# Side-Chain Substitutions in a Nanobody Against VP5

The target was VP5, with the sequence: MMFNIYAVRDVKVGFQSITIQPNDPVAARSFESTVINSDSVLFTHAEDFSLYRLGTWDSDTGHIIPEEMPVLILEARSCLQGGKKHV

The starting nanobody, numbered sequentially rather than by an antibody scheme, was: QVKLEESGGGLVQAGRSLRLSCAASEHNFSDYDMGWFRQAPGKERESVAVILVNTGITSYADSVKGRFTISRDNAKKTLYLQMNSLKPEDTAVYYCAAKLPFLSGFDSWGQGTQVTVSS

Structure prediction before any mutation:
Amino acid sequence: MMFNIYAVRDVKVGFQSITIQPNDPVAARSFESTVINSDSVLFTHAEDFSLYRLGTWDSDTGHIIPEEMPVLILEARSCLQGGKKHV
Amino acid sequence: QVKLEESGGGLVQAGRSLRLSCAASEHNFSDYDMGWFRQAPGKERESVAVILVNTGITSYADSVKGRFTISRDNAKKTLYLQMNSLKPEDTAVYYCAAKLPFLSGFDSWGQGTQVTVSS
């Protein structure tokens, strides 16, 4: 089965952790939910964080195909500009 | 965070089975990665099993592979741990945990349910 590989980039530190998601729309929705609905630095310092796609992973073969360069998917600050913060 | 309540623990003889349940109170249960953790007396809490919400990928501690199965039922807002072929070393308090997918660590925890396996 094919999955996409993502990482959250902190402009002050670099890429943090790698995660697997099925596609860009699902990854973006889950990232937005995490930014809006957590007490994490993704919310409190949203201007520092962005979601990137790094490549693809085939879970049947173990093959990883990296992107030539990381692809910006969504900035955390954009999730808060929509006015959808839960209190 | 998300409110979690474990059930199904108890005293059981080695070689037998138990099924743990974890009920969640949030209507958005289907947004969370979930896991089971355990802590034996005098030991650090350890990961037992994790299920990732968006992919369904599961992972297990080496000590439970082939014996334990994690699963979830989104309609019932419930996480399960099927524990087969129980051993005395499985004796621990078992905790249900949840996190939003892009957090690095679990931040919502139940109060735990005791599992005791007698030889």

All structures and effects on binding described here were predicted by computation, not measured.

## CDR3 and the target helix

The first trial put serine in place of Phe102 in the binder's CDR3 loop. The phenylalanine lay against target Ala27, Ser30, Phe31 and Thr34 on a helix and Thr19, Gln21 and Leu51 on strands, and its backbone hydrogen-bonded to Thr34. Predicted affinity was much lower, and the variant could not be placed reliably on the target. A small, polar serine probably could not replace the nonpolar surface that the ring had buried.

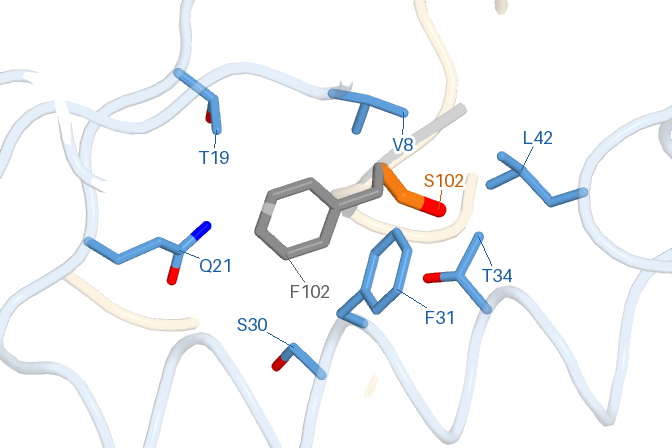
Serine in place of Phe102, overlaid on the earlier pose near target Gln21, Phe31 and Thr34, with the old side chain gray, the new one orange and target residues blue. Only one of the repeated predictions is pictured each time, with dashes for its possible hydrogen bonds; the text goes by what most predictions agree on, which may be fewer bonds.

The second trial combined asparagine in place of Phe102 with phenylalanine in place of Thr55, a CDR2 residue that rested on target Phe3, Ile20 and Gln21. The calculation strongly disfavored the pair and gave no dependable binding geometry. Loss of the ring at 102 could have been enough, as in the first trial, so the effect of binder Phe55 remained unknown.

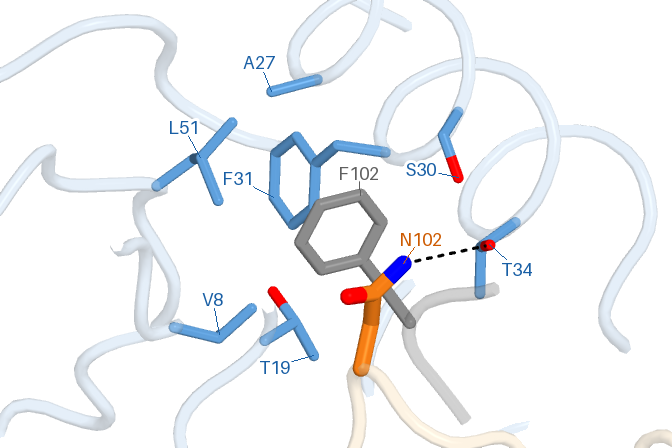
Asparagine in place of Phe102, with target Ala27, Phe31, Thr34 and Leu51.

Next came arginine in place of Leu100, which touched Thr34 and Asn37 of the target helix. Predicted affinity was higher, and this variant became the parent sequence, the design on which further trials were built. Arg100 kept both contacts and added a hydrogen bond to target Ser33. The backbone of binder Pro101 gained a bond to target Thr34, while binder Phe102 and Leu103 lost their packing against Thr34 and Ser38, respectively. Arginine probably suited this polar stretch because its stem can pack like leucine while its tip donates hydrogen bonds.

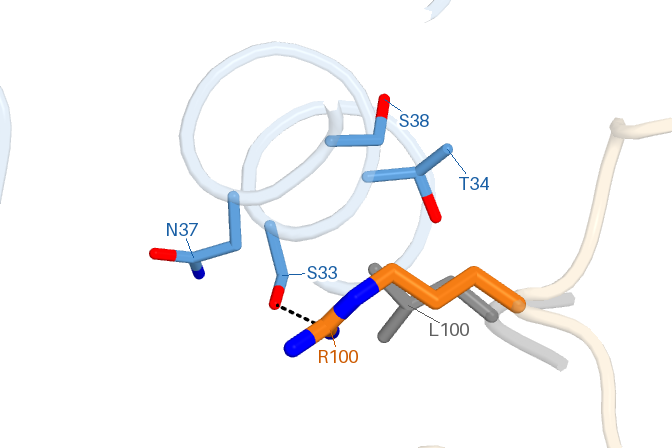
Arginine in place of Leu100, beside target Ser33, Thr34, Asn37 and Ser38.

## CDR2 and the target strands

The fourth trial introduced asparagine in place of Leu52 and glutamate in place of Ser104. Neither original residue had a consistent contact with the target. The pair was favored by the calculation, and both entered the parent sequence. Asn52 hydrogen-bonded to the backbone of target Ile20, Glu104 bonded to the backbone and side chain of target Ser17, and binder Thr55 now reached target Pro22. Two idle positions had acquired polar partners, which plausibly explained the gain, although their shares could not be separated.

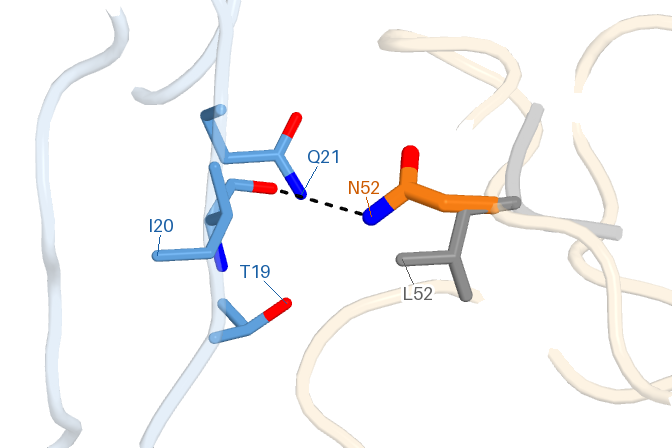
Asparagine in place of Leu52, beside target Thr19, Ile20 and Gln21.

Leucine in place of Ile57 was then tried with serine in place of Gly105. The isoleucine touched target Phe3 and Trp57, whereas the glycine had no lasting contact. The variant had higher predicted affinity, and both substitutions were carried forward. Binder Leu57 kept the two aromatic partners and added target Ile20, Ser105 stayed out of contact, and binder Leu103 lost a contact with target Leu42. Leucine branches farther from the backbone and may have fitted this hydrophobic patch better, but an effect of serine on loop shape was also possible.

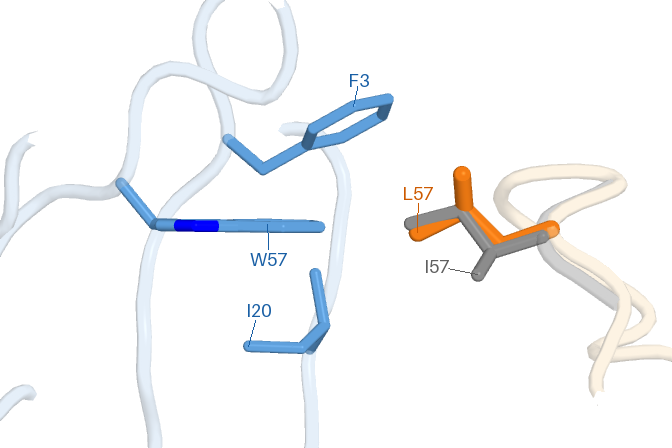
Leucine in place of Ile57, with target Phe3, Ile20 and Trp57.

The sixth trial put glutamine in place of Asn54, which hydrogen-bonded to target Gln21 and Ser30 and lay against Gln21, Pro22 and Val26. Predicted affinity was lower. Gln54 preserved the packing but made neither hydrogen bond, and binder Pro101 lost contact with target Ser30. One extra methylene group apparently carried the amide out of register with its partners.

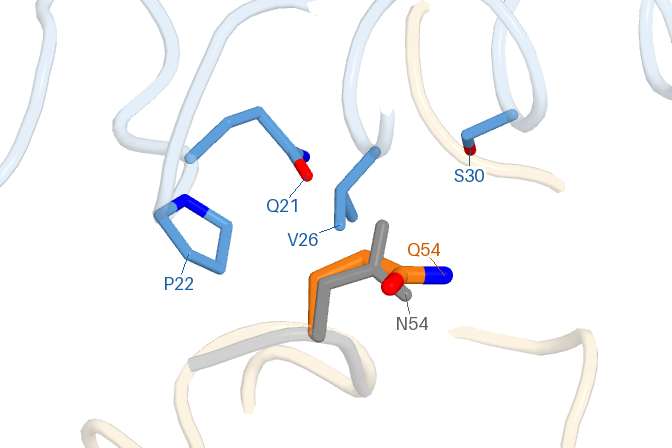
Glutamine in place of Asn54, among target Gln21, Pro22, Val26 and Ser30.

## The helix face and the loop at target Ser17

The seventh trial tested alanine in place of Phe102, whose ring in the parent sequence contacted target Val8, Gln21, Ala27, Ser30, Phe31 and Leu51. The substitution was strongly disfavored by the calculation. Ala102 packed only against target Phe31 and Thr34, with a backbone hydrogen bond to Ser17. Binder Pro101 and Glu104 each lost a hydrogen bond, though Glu104 gained packing against Ser17, and Leu57 parted from target Ile20. Nonpolar character alone seemed insufficient without the bulk to fill the site.

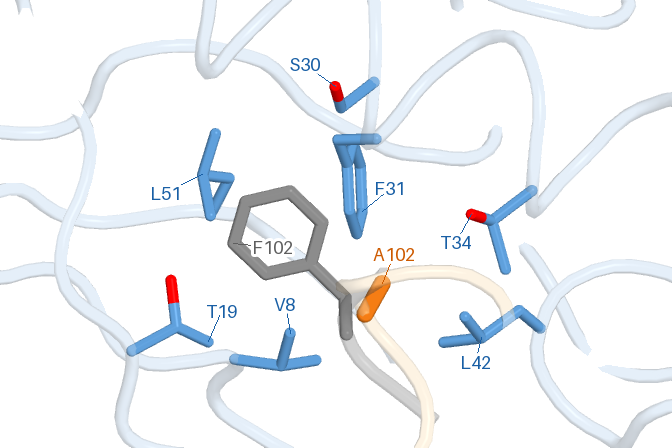
Alanine in place of Phe102, with target Val8, Phe31, Thr34 and Leu51.

Glycine in place of Thr55 was next paired with proline in place of Glu104. The threonine touched target Phe3, Ile20, Gln21 and Pro22, and the glutamate bonded to target Ser17. Predicted affinity was far lower. Gly55 made no stable contact, and Pro104 only grazed Ser17. Binder Asn52 lost its hydrogen bond and Asn54 much of its packing, although Phe102 gained a backbone bond to target Ser17 and Leu103 reached target Leu42. Both loops had probably been loosened at once.

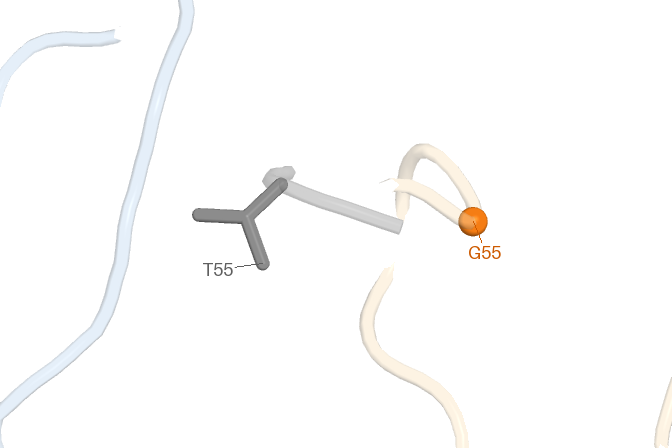
Glycine in place of Thr55, with the earlier binder overlaid on the new pose and no target residue near enough to draw.

The ninth trial put histidine in place of Pro101 and serine in place of Glu104, the partner of target Ser17. The proline rested on target Ser30 and bonded through its backbone to Thr34. The calculation disfavored this variant by a wide margin. His101 kept both interactions and added a hydrogen bond to Ser30, and binder Asp31 gained one to target Ser33. However, Ser104 no longer held Ser17, and binder Phe102 lost target Gln21 and Ala27. The added bonds apparently did not make up for these losses.

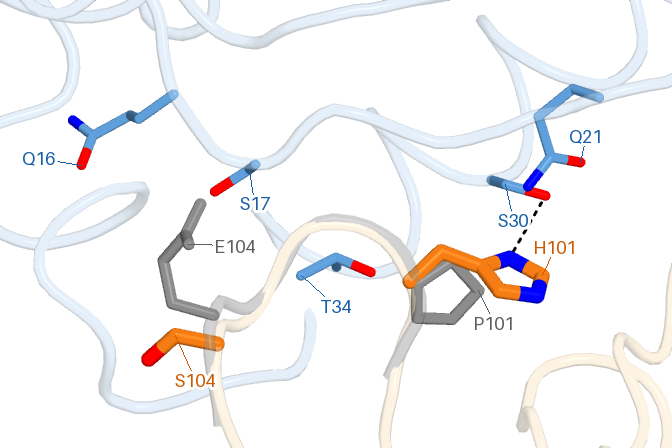
Histidine in place of Pro101 and serine in place of Glu104, near target Ser17, Ser30 and Thr34.

Leucine in place of Phe102 followed, together with serine in place of Asp31 in CDR1. The ring sat between the target's helix and strands, while the aspartate only brushed target Ser33. Much lower predicted affinity resulted. Leu102 contacted target Val8, Thr19, Phe31 and Leu51 but missed Gln21, Ala27 and Ser30, and binder Ser31 had no regular partner. Leucine probably filled only part of the ring's space, although a cost from the CDR1 substitution could not be excluded.

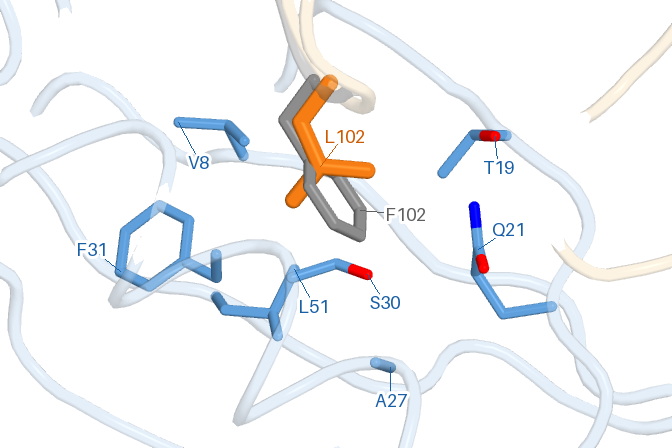
Leucine in place of Phe102, among target Val8, Thr19, Phe31 and Leu51.

The eleventh trial combined histidine in place of Asp31, at the fringe of target Ser33, with tyrosine in place of Leu103, which touched target Thr34. The pair was heavily disfavored by the calculation. Tyr103 kept Thr34 and extended to target Ser38 and Ser40, binder Glu104 gained packing against target Ser17, and His31 made no persistent contact. These contacts did not explain the loss, but they showed that touching more of the target need not improve a prediction.

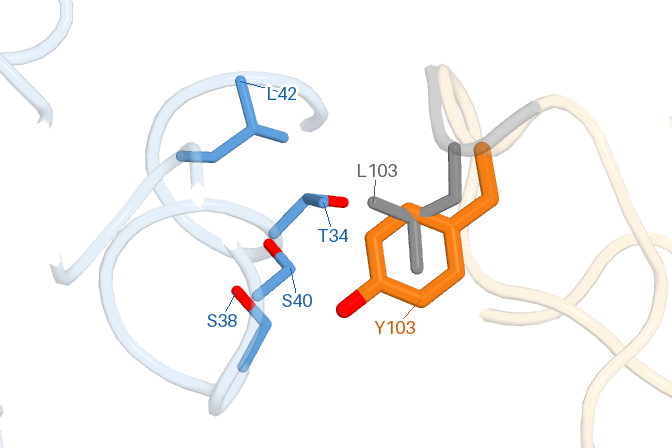
Tyrosine in place of Leu103, beside target Thr34, Ser38, Ser40 and Leu42.

Threonine in place of Arg100 was tested with tryptophan in place of Glu104. The arginine engaged target Ser33, Thr34 and Asn37, and the glutamate bonded to target Ser17. Predicted affinity was much lower than for the parent sequence. Thr100 touched only Thr34, and Trp104 lay against Ser17 without bonding to it. Binder Phe102 and Leu103 regained packing against target Thr34 and Ser38, respectively, but losing hydrogen bonds on both sides of the loop tip probably mattered more.

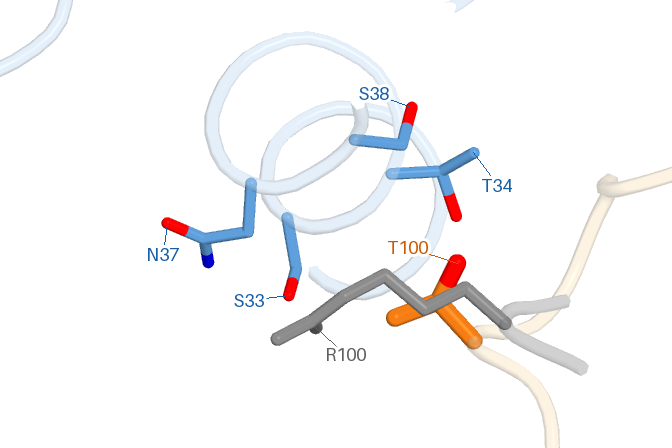
Threonine in place of Arg100, with target Ser33, Thr34, Asn37 and Ser38.

## Packing around target Phe3 and Thr34

The thirteenth trial put methionine in place of Thr55 and isoleucine in place of Leu103. The threonine lay on target Phe3, Ile20, Gln21 and Pro22, and the leucine on target Thr34. The calculation strongly disfavored the combination. Both new residues kept the same partners, but binder Asn52 and Leu57 lost their respective hydrogen bond and packing with target Ile20. The longer methionine may have displaced its CDR2 neighbors, though the isoleucine could also have contributed.

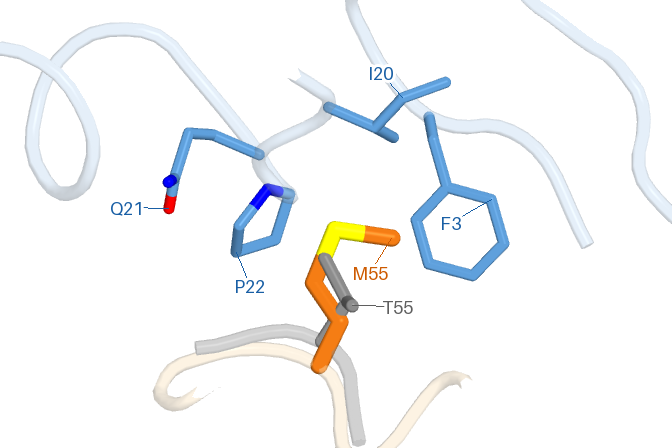
Methionine in place of Thr55, against target Phe3, Ile20, Gln21 and Pro22.

Isoleucine in place of Leu57 was then joined with lysine in place of Phe102. The leucine touched target Phe3, Ile20 and Trp57, and the ring occupied the site lined by target Val8, Phe31 and Leu51. Predicted affinity was far lower, and no reliable complex emerged. Because earlier designs had accommodated Ile57, the likelier cause was exchanging the ring for a charged side chain in a largely nonpolar site.

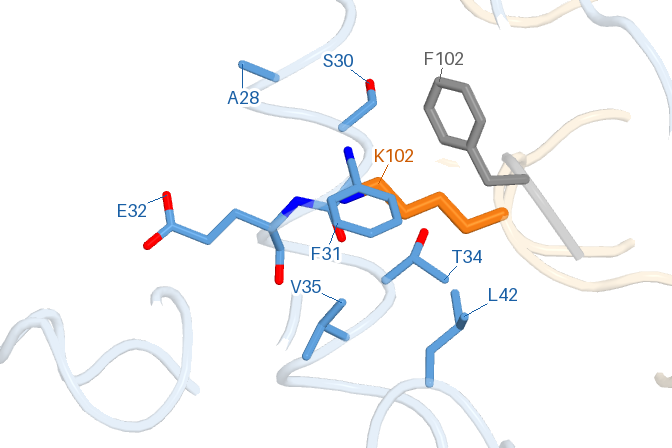
Lysine in place of Phe102, overlaid on the earlier pose near target Ser30, Phe31, Thr34 and Leu42.

The fifteenth trial used serine in place of Arg100 and phenylalanine in place of Leu103. Both original residues touched target Thr34, and the arginine also reached Ser33 and Asn37. This variant was sharply disfavored by the calculation. Ser100 hydrogen-bonded to Thr34 but reached neither of the others, while Phe103 added target Ser38 and Ser40. Binder Pro101 lost both its helix interactions, and Phe102 traded packing against target Gln21 for a backbone bond to Ser17. Together the substitutions seemed to have shifted CDR3 on the helix.

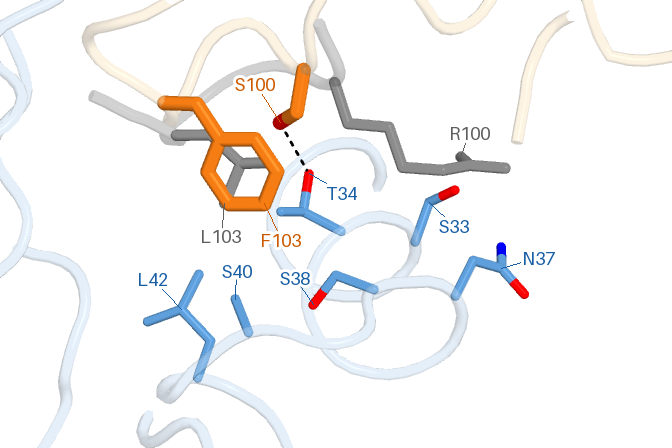
Phenylalanine in place of Leu103 and serine in place of Arg100, near target Ser33, Thr34, Asn37, Ser38 and Ser40.

Two starting residues returned in the next trial, with isoleucine in place of Leu57 and serine in place of Glu104. The leucine contacted target Phe3, Ile20 and Trp57, and the glutamate target Ser17. Predicted affinity was lower. Ile57 missed Ile20, and Ser104 scarcely reached Ser17. Since binder Asn52 and Ser105 were still present, at least one of Leu57 and Glu104 appeared useful in its own right. The loss was smaller than in the ninth trial, which also had Ser104, suggesting that His101 had carried a cost there.

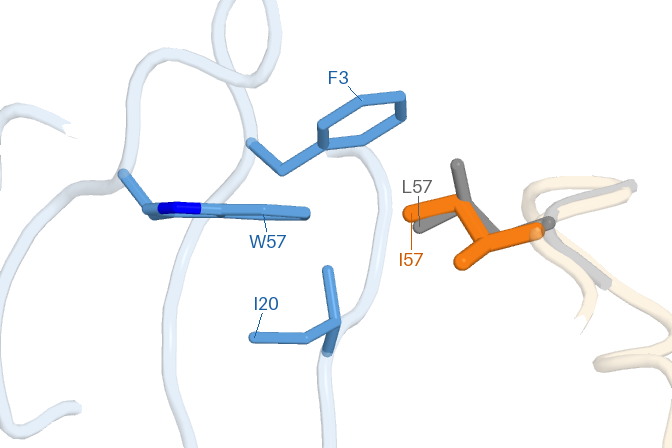
Isoleucine in place of Leu57, with target Phe3, Ile20 and Trp57.

The seventeenth trial put serine in place of Leu103, which rested on target Thr34. The calculation disfavored it. Ser103 made only glancing contact with Thr34, and binder Glu104 lost its hydrogen bond to the backbone of target Ser17. Leucine may therefore have helped position its neighbor as well as covering the helix.

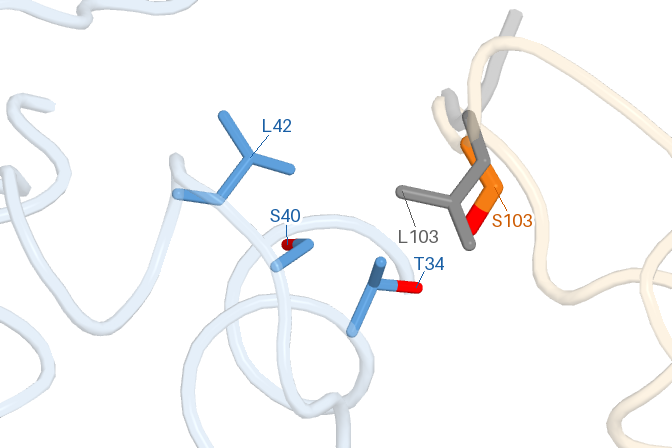
Serine in place of Leu103, near target Thr34, Ser40 and Leu42.

## Polar contacts at target Ser33 and Ser30

Glycine in place of Arg100 was tried alone. The arginine hydrogen-bonded to target Ser33 and lay along Thr34 and Asn37. Predicted affinity was much lower, and the binder's position on the target became uncertain. Glycine offered no side chain for these contacts and probably made CDR3 more flexible. The result agreed with the paired trials that had put serine or threonine here, pointing to a need for reach.

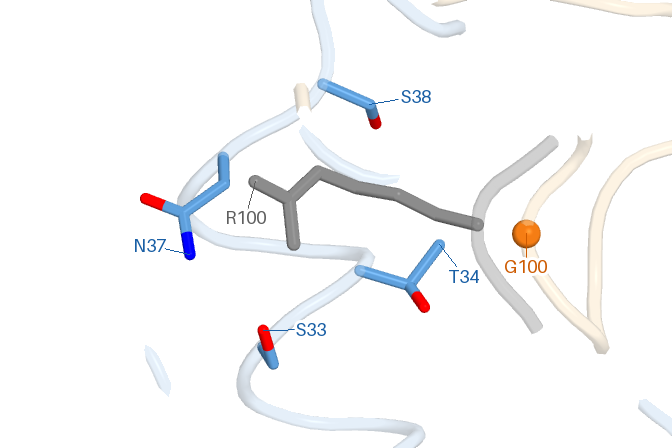
Glycine in place of Arg100, with target Ser33, Thr34, Asn37 and Ser38.

The nineteenth trial combined glycine in place of Asn54 with methionine in place of Leu57. The asparagine bonded to target Gln21 and Ser30, and the leucine lay on target Phe3, Ile20 and Trp57. The pair was strongly disfavored by the calculation. Met57 retained the leucine's partners, but Gly54 only skimmed target Gln21 and Pro22, and binder Pro101 lost target Ser30. Removal of the amide was the likelier cause, consistent with the glutamine result, although methionine was not tested alone.

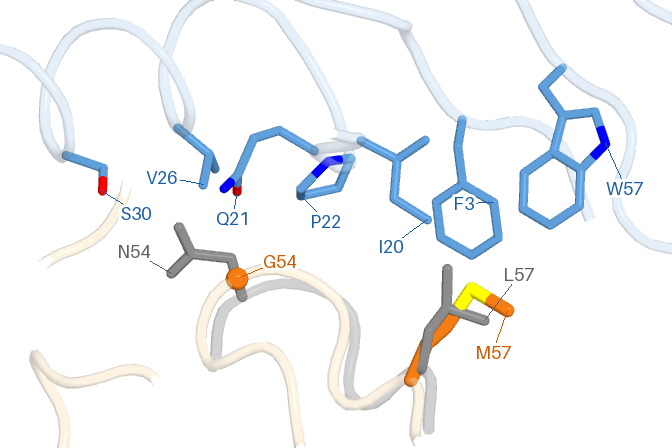
Methionine in place of Leu57 and glycine in place of Asn54, with target Phe3, Ile20, Gln21, Ser30 and Trp57.

## The whole interface

The best design was the parent sequence established in the fifth trial: QVKLEESGGGLVQAGRSLRLSCAASEHNFSDYDMGWFRQAPGKERESVAVINVNTGLTSYADSVKGRFTISRDNAKKTLYLQMNSLKPEDTAVYYCAAKRPFLESFDSWGQGTQVTVSS

It carried Asn52, Leu57, Arg100, Glu104 and Ser105 as its differences from the start. Its predicted affinity was much higher than that of the starting nanobody, and its interface was modelled with confidence.

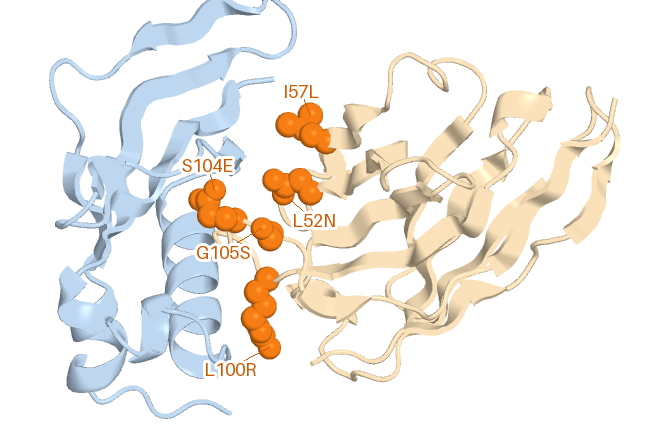
The final complex, with the target pale blue, the binder pale orange and the side chains that differ from the start shown as orange spheres.

In CDR3, the predictions favored a large aromatic side chain, Phe102, between the target's helix and strands. Around it they favored a long hydrogen-bond donor, Arg100, reaching target Ser33, along with Pro101 and Leu103 against the helix and an acceptor, Glu104, at target Ser17.

In CDR2, they favored short amides, with Asn52 at the backbone of target Ile20 and Asn54 between target Gln21 and Ser30. Compact Thr55 and aliphatic Leu57 covered the patch around target Phe3 and Ile20. Single substitutions supported the preferences at binder positions 54, 100, 102 and 103, while the others rested on pairs and were less certain.

The predictions argued against small, polar or charged residues at 102, short ones at 100, serine at 103, and lengthening or removing the side chain at 54. Pairs that included an aromatic residue at 103, or glycine or methionine at 55, were also disfavored. New contacts tended to be favored when they left the existing polar anchors and the ring at 102 in place.